Biochemist: The target is an S-adenosyl-L-methionine-dependent methyltransferase from Sordariales, possibly just one domain of it: MTTPLPTLTTTPTRHPTSCTSLSLPLLSLLNRVLPSPGPPHTSSSSPTLTLSIGSGPGLLEALFLHHYPSRSASFYGVEVAPPISQLKEGKEVNTWLPEQNTVTVPGTWALVDKEMLGEVGGLVFVYPRSGGLVGRYLEEAERVEVVVWIGPWCDVEEYEEVLKVWGVRQEVPMGGEGDGEEEEGGKLVEEGEVVLVYRRRTE

The starting design is a 75-residue minibinder: QEEEEVSEEEVSEEFLNSPEFQALRERLPKRRYTEEDVRRKFLGRPKRRIVWNGRPYLLVEEIDGEYFLELLPPQ

Computed backbone of the complex, before any changes:
């Protein structure tokens, strides 16, 4: 309880520990499009986990779980484990997301293990390093149904080349024009940022 | 207000002429990022400014020791 979560509004704001700007409509979008969490005791034919790849400090993810706590059993941030030398300096990569909601990987080139990927229905990429990692996740996560990508406008072309092979873009309100029919009518992210939602193509 | 750190430490001429640096340059994305885009993309990672052949770059070190090089716009 050392640092409280920031208070969000319907206007996107920046925080020094988040790659993307943050807003209540953005969290609401995530809750609407990501797979529904399944009860832990029910055998499910649908994958229920969501991974946020490259979660960094974890602020977006922590805010998401704060506002939608029923997702706590089915949502994880994935990040590279810091070297021991950096841990001794007292600086961890993840500073916001509870440890039980994190998964670490050995390097920026690594995917989470295949057993976990088999249960993943949703992927979130916030400011990913390259389309190659995204593409590898899409190839290995055979049951993923929805991908959310957040990044700068200048990256859209690169990532849509990967995403449009895999799926179909779902329309997402981009700004504060208020076309949302509910309380989600505000802007998702600041100008210059883009939110893409893709769903696995069905044949 | 941003608290990102970018090192002003000089990068040696030996590194700038190395095969390692040349490989990074060959992997540069074709698109240009603003410095702000790079800071957001590599949030919290050490960054060093490099000027090579009159062109500014940011060299970013990831947690696992991988390097990324990003071309900055002029001024």
């Amino acid at each position: 309880m050392t640092t409280p979560l920031p208070t969000l509004t319907t206007t996107p704001t920046r925080h020094p520990t988040s790659c993307t700007s943050l807003s209540l409509p953005l969290l609401s979008l995530l809750n609407r499009v990501l797979p529904s969490p399944g009860p832990p005791h029910t055998s499910s034919s649908s994958p229920t986990l969501t991974l946020s790849i490259g979660s960094g400090p974890g602020l977006l993810e922590a805010l998401f779980l704060h506002h939608y706590p029923s997702r706590s059993a089915s949502f994880y941030g994935v990040e590279v484990a810091p070297p021991i030398s950096q841990l001794k300096e007292g600086k961890e990569v993840n500073t916001w997301l509870p440890e039980q909601n994190t998964v670490t990987v050995p390097g920026t080139w690594a995917l989470v293990d295949k057993e976990m990927l088999g249960e993943v229905g949703g992927l979130v990429f916030v400011y990913p390093r390259s389309g190659g990692l995204v593409g590898r996740y899409l190839e290995e996560a055979e049951r993923v149904e929805v991908v959310v990508w957040i990044g700068p406008w200048c990256d859209v072309e690169e990532y849509e080349e990967v995403l449009k092979v895999w799926g179909v873009r779902q329309e997402v309100p981009m700004g504060g024009e208020g076309d949302g029919e509910e309380e989600e009518g505000g802007k998702l992210v600041e100008e210059g940022e883009v939110v893409l939602v893709y769903r696995r193509r069905t044949e | 207000q941003e608290e990102e750190e970018v090192s002003e430490e000089e990068v040696s001429e030996e590194f700038l002429n190395s095969p390692e640096f040349q490989a990074l340059r060959e992997r540069l994305p074709k698109r240009r990022y603003t410095e702000e885009d790079v800071r957001r993309k590599f949030l919290g990672r050490p960054k060093r400014r490099i000027v090579w052949n009159g062109r500014p770059y940011l060299l970013v070190e990831e947690i696992d020791g991988e390097y990324f090089l990003e071309l900055l716009p002029p001024q």

Where do they meet?

Structural biologist: Mostly at target loops, around R14 to C19, V80 to P83, G107 to W109 and Y127 to R129, and at the helical stretch holding C154 and D155. The structures and all shifts in binding come from a computer model that assesses predicted interfaces, not from measurement.

Biochemist: The first step changes the binder's K to R at position 41 and F to L at position 42. What happens?

Structural biologist: Predicted binding is much weaker. K41, in helix 3, and the loop residue F42 both lie against target R129, with K41 also making backbone hydrogen bonds to it. The variant has no reliable placement, so I can't separate the changes.

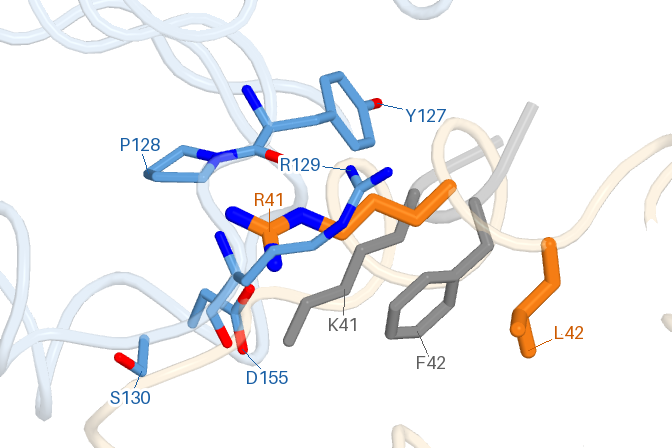
K to R at position 41 and F to L at position 42, overlaid on the parent's pose near Y127, R129 and D155, with old side chains gray, new ones orange and target residues blue. In every panel, a dashed line is a polar contact in that particular model; the text counts only contacts that most of the models share.

Biochemist: What about L to R at position 43, with E to D at position 66?

Structural biologist: That underperforms in silico. Loop residue L43 nestles against target T17, S18, C19 and P57, an uncharged patch that may suit arginine poorly. E66, in strand 3, only grazes target T108 and W109. The new pose is uncertain.

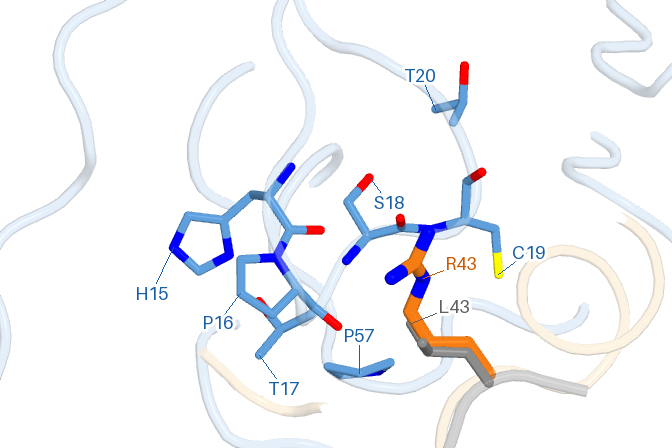
L to R at position 43, overlaid on the parent's pose near target T17, S18, C19 and P57.

Biochemist: And Q to K at position 1, with F to I at position 42?

Structural biologist: It is far less likely to bind, by the model, and finds no dependable pose. Q1 hardly reaches target P16, so I suspect the loss of the F42 ring, whose flat face suits the target's R129.

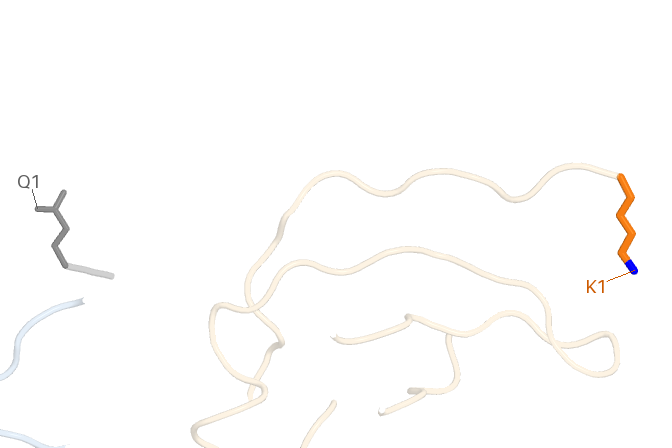
Q to K at position 1, overlaid on the parent's pose, with no target residue close enough to draw.

Biochemist: Next comes I to V at position 63, with E to F at position 70.

Structural biologist: Predicted binding is stronger, and this becomes the parent. Loop residue I63 touched target V80, P82, P83 and V93, and the smaller valine keeps V80 and P83. Position 70 makes no lasting contact either way, and binder K41 loses a hydrogen bond to the target's R129 backbone. These contacts don't explain the gain.

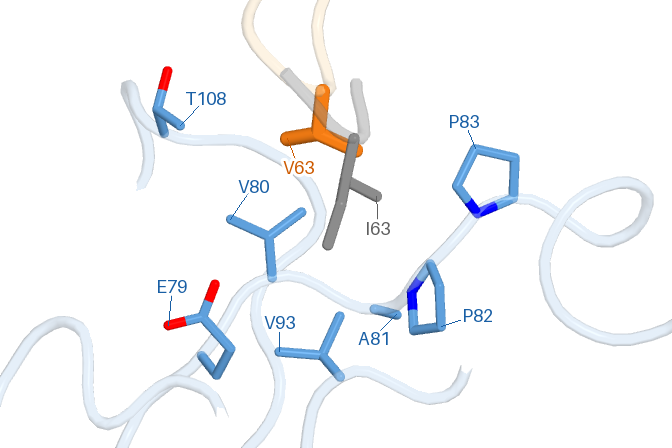
I to V at position 63, beside target V80, P82, P83 and V93.

Biochemist: How about E to P at position 10 and R to H at position 31?

Structural biologist: Predicted binding is essentially unchanged, so the parent stays. Both sit in loops, position 10 without steady target contact. In this parent R31 only brushes target C154 and E157. Histidine rests on C154 and hydrogen-bonds to its backbone and to D155, without evident benefit.

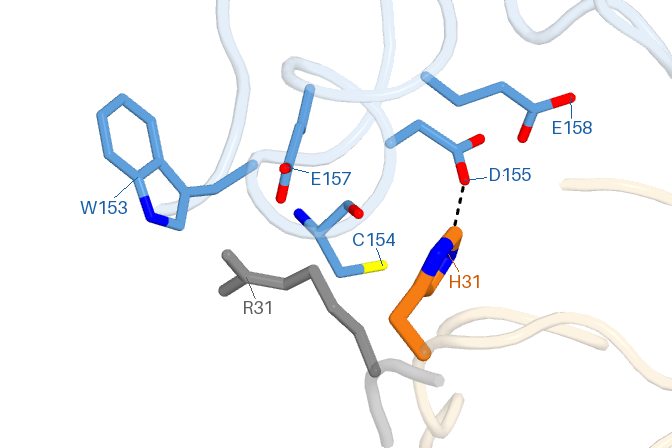
R to H at position 31, near target C154, D155 and E157.

Biochemist: Then Y to M at position 33, with R to Q at position 55?

Structural biologist: The pair is expected to hurt badly. Loop residue Y33 lies on target C154 and D155 and hydrogen-bonds to D155, which takes a polar group that methionine lacks. R55, in strand 2, has no stable target contact. With no trustworthy pose, the cause stays open.

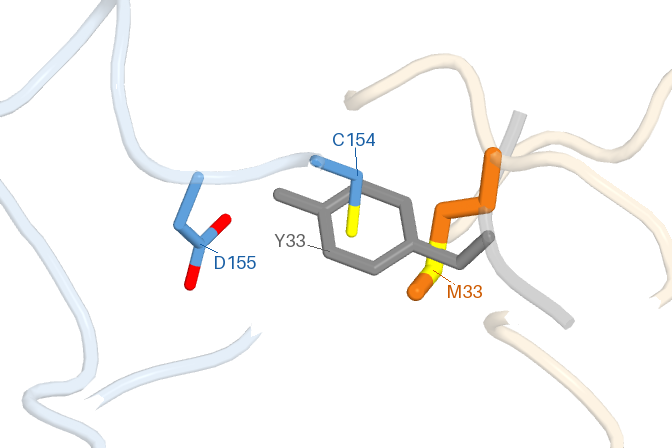
Y to M at position 33, overlaid on the parent's pose near target C154 and D155.

Biochemist: And L to A at position 24, with Y to M at position 33?

Structural biologist: This outperforms the parent in silico and replaces it. M33 gives up target D155 but stays on C154, a reasonable nonpolar partner, while binder K41 gains contact with target Y127. Position 24, in helix 2, stays off the target. So the tyrosine is dispensable here, and the previous step's loss may owe more to position 55.

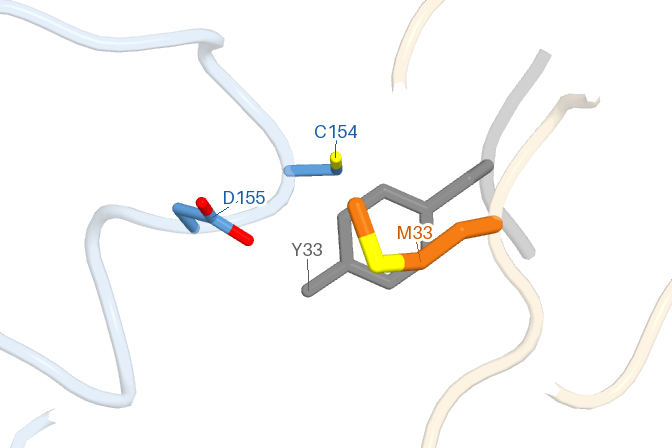
Y to M at position 33, beside target C154 and D155.

Biochemist: What do E to P at position 10 and R to H at position 31 do on this parent?

Structural biologist: Here they are expected to help, and both carry forward. In this background R31 forms salt bridges with target D155 and E158. H31 trades those for a hydrogen bond to D155, keeping the packing and the bond to the C154 backbone. P10 still makes no steady contact. Perhaps histidine fits better beside methionine, but evidently the same pair can fare differently on different parents.

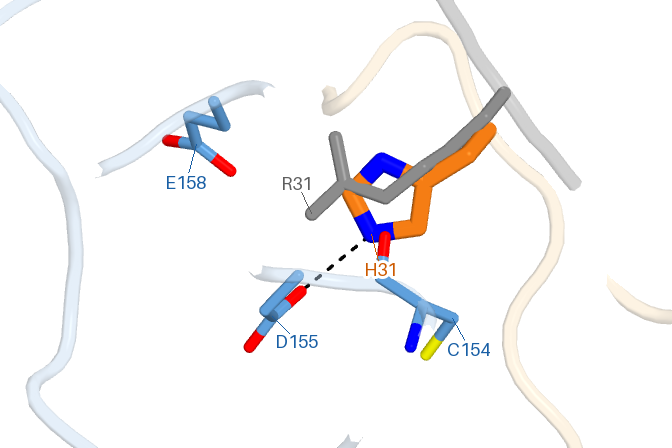
R to H at position 31, near target C154, D155 and E158.

Biochemist: Now R to S at position 27 and D to E at position 64?

Structural biologist: Predicted binding drops sharply. R27, in helix 2, leaned on target W109, a contact serine loses. Loop residue D64 hydrogen-bonded to target T108, backbone included, whereas the longer glutamate merely skims P83 and S85. Binder L43 also leaves target P57. Either change could be responsible.

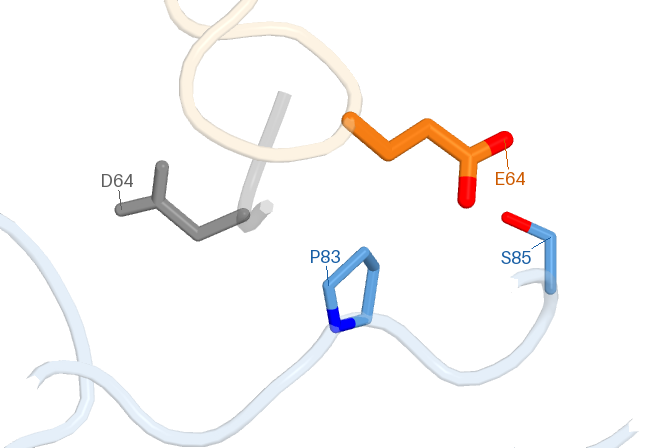
D to E at position 64, with the old binder overlaid on the new pose near target P83 and S85.

Biochemist: What of R to W at position 45, with F to T at position 68?

Structural biologist: That underperforms heavily in silico. Loop residue R45 scarcely met target Q86, and tryptophan does reach V80 and R129. But F68, in strand 3, sat against target T108, W109 and R129, and threonine holds none of them. The binder shifts, and the lost ring probably outweighs the added one.

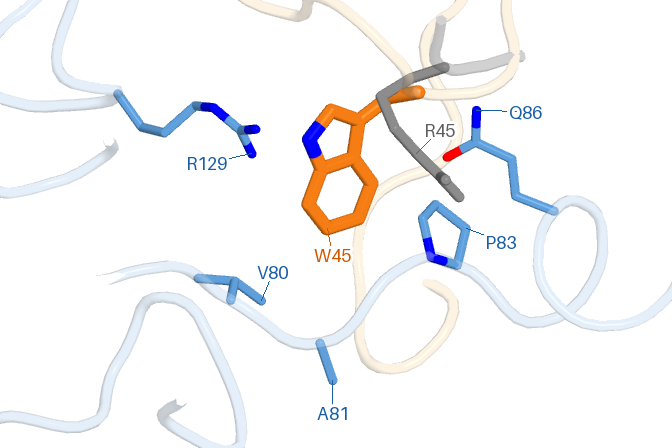
R to W at position 45, near target V80, Q86 and R129.

Biochemist: And H to F at position 31, with F to I at position 68?

Structural biologist: By the model, binding is much less likely, and no convincing pose emerges. Phenylalanine can't make the hydrogen bonds H31 offered target C154 and D155, and isoleucine lacks the aromatic face F68 presented to W109 and R129. Both may matter.

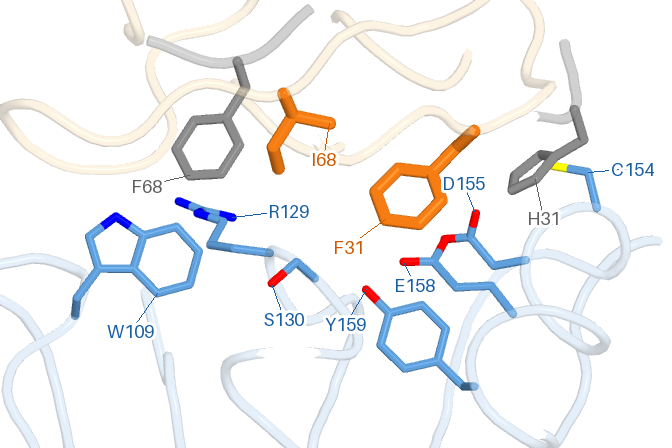
H to F at position 31 and F to I at position 68, overlaid on the parent's pose near target W109, R129, C154 and D155.

Biochemist: How about E to R at position 20 and R to K at position 39?

Structural biologist: The prediction is for stronger binding, making this the parent. Neither position, in helices 2 and 3 respectively, steadily touches the target before or after. The binder becomes more positive, but direct contacts offer no explanation.

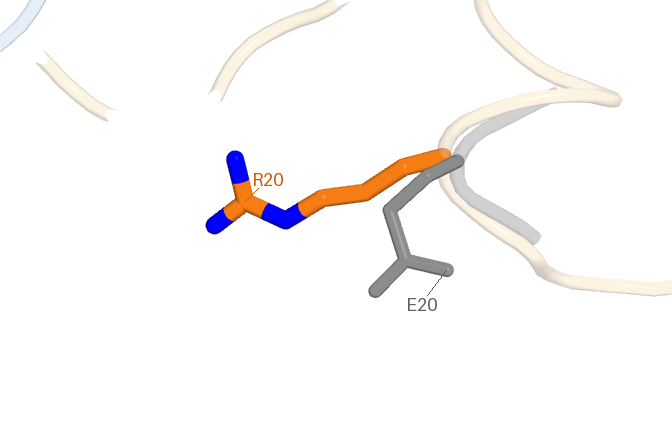
E to R at position 20, with no target residue close enough to draw.

Biochemist: Next is E to D at position 62, with F to V at position 68.

Structural biologist: These are expected to hurt a great deal. Position 62, in strand 2, keeps its salt bridge to target R129, while V68 loses hold of T108, W109 and R129. Binder R27 comes off W109 too. That suggests the missing ring is the larger problem.

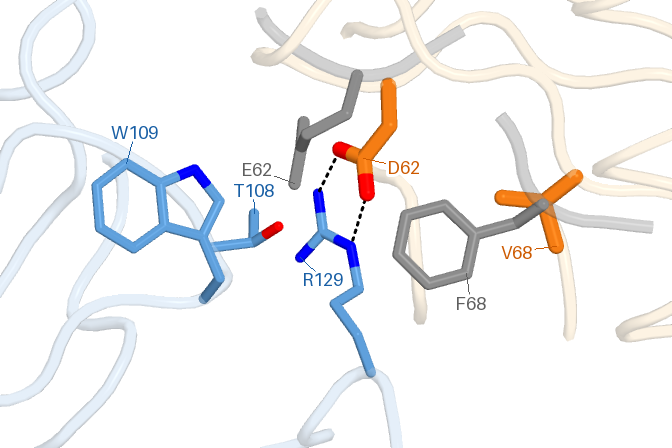
E to D at position 62 and F to V at position 68, near target T108, W109 and R129.

Biochemist: What about R to H at position 45 and F to L at position 68?

Structural biologist: Again predicted binding is far weaker, with the placement unresolved. R45 had only a glancing contact with target Q86, so I infer that even leucine, large and nonpolar, can't stand in for F68.

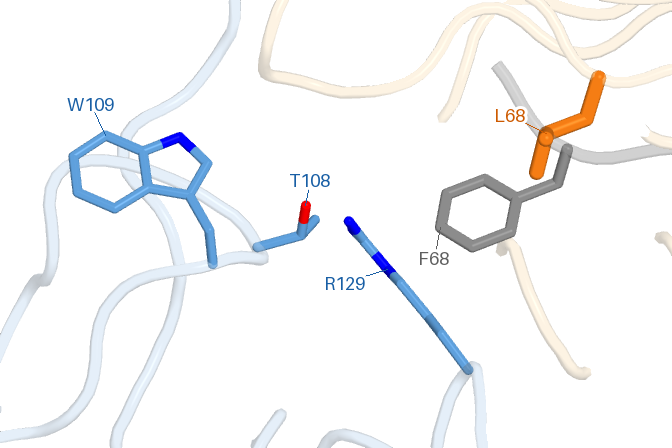
F to L at position 68, near target T108, W109 and R129.

Biochemist: And R to F at position 32, with R to K at position 40?

Structural biologist: The variant falls well below the parent in silico. R40, in helix 3, lay against target R14 despite their like charges, as arginines can by stacking their flat ends. In a different pose, K40 only grazes target P152 and C154, and loop position 32 loses its faint touch on C154. Lost stacking is one possible cause.

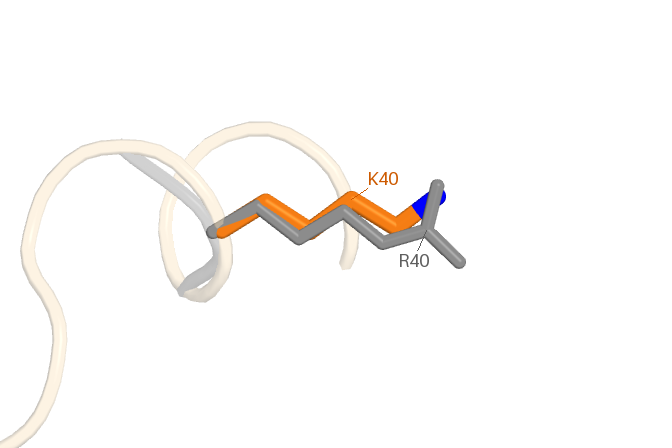
R to K at position 40, with the old binder overlaid on the new pose and no target residue close enough to draw.

Biochemist: Then F to Y at position 42 and V to D at position 63?

Structural biologist: Binding becomes far less likely, by the model. Y42 still meets target R129, but D63 leaves V80 and P82 and just brushes T108, and the binder shifts. A charge probably suits that nonpolar patch poorly, though tyrosine may contribute.

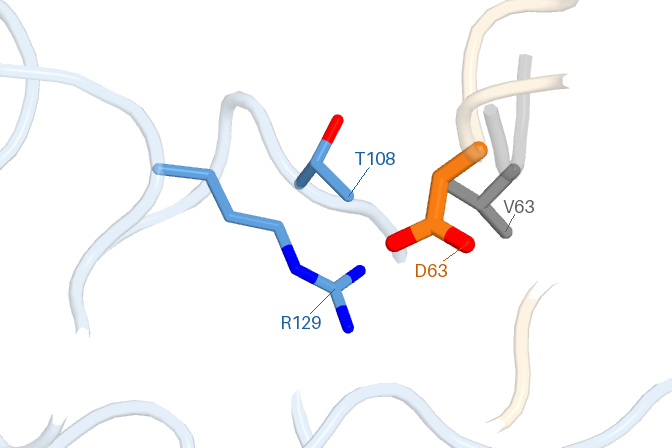
V to D at position 63, with the old binder overlaid on the new pose near target T108 and R129.

Biochemist: What about K to R at position 41, with F to Y at position 42?

Structural biologist: Predicted binding weakens greatly. R41 keeps target Y127, the D155 salt bridge and the backbone bond to R129, but loses lysine's packing on R129 and its hydrogen bond to the P128 backbone. Y42 stays on R129. Binder H31 and M33 also loosen from target C154, suggesting little room here for extra bulk.

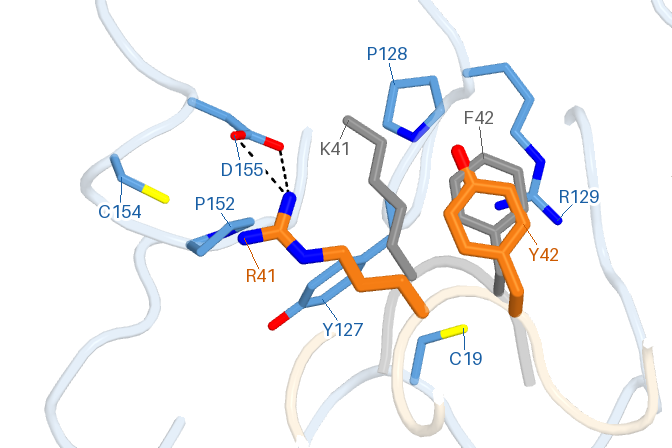
K to R at position 41 and F to Y at position 42, near target Y127, P128, R129 and D155.

Biochemist: And R to L at position 40, with E to F at position 66?

Structural biologist: That underperforms by a wide margin in silico, without a credible pose. Leucine can't stack on target R14 as R40 may, and phenylalanine can't make the hydrogen bond that E66 forms with target W109 in this parent. I can't apportion the loss.

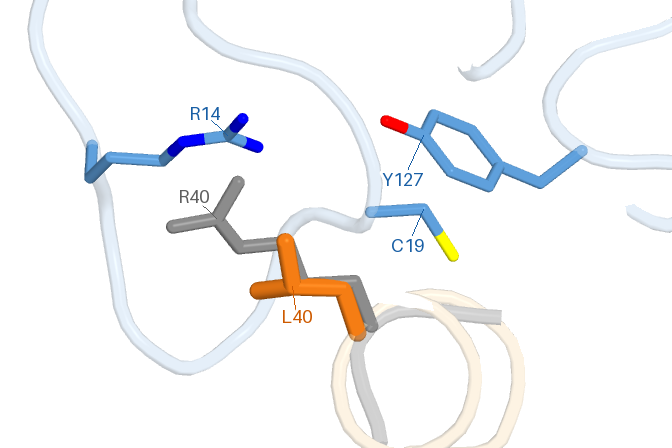
R to L at position 40, overlaid on the parent's pose near target R14, C19 and Y127.

Biochemist: Which design comes out best?

Structural biologist: The parent from step 12, with a confidently modelled interface and much stronger predicted binding than the start. It carries P10, R20, A24, H31, M33, K39, V63 and F70: QEEEEVSEEPVSEEFLNSPRFQAARERLPKHRMTEEDVKRKFLGRPKRRIVWNGRPYLLVEEVDGEYFLFLLPPQ

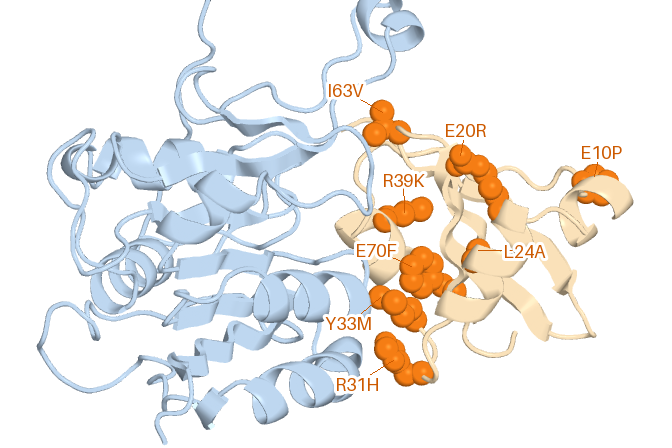
The final complex, with the target pale blue, the binder pale orange and side chains that differ from the start as orange spheres.

Biochemist: So what does this target want from a binder?

Structural biologist: The changes came in pairs, so single positions are inferences. The predictions favor surrounding target R129 with phenylalanines at binder positions 42 and 68, an acid at 62, and a lysine at 41 that also reaches P128 and D155. At target T108 and W109 they favor hydrogen bonds from binder D64 and E66, with R27 and F68 against the tryptophan. They favor nonpolar L43 by target P57, V63 on V80 and P82, and arginine at 40 beside R14. Target C154 and D155 suit a hydrogen-bonding residue at 31, such as histidine, with methionine at 33.

The things to avoid are swapping either phenylalanine, putting charge at 43 or 63, and assuming that a similar side chain will do at 40, 41 or 64.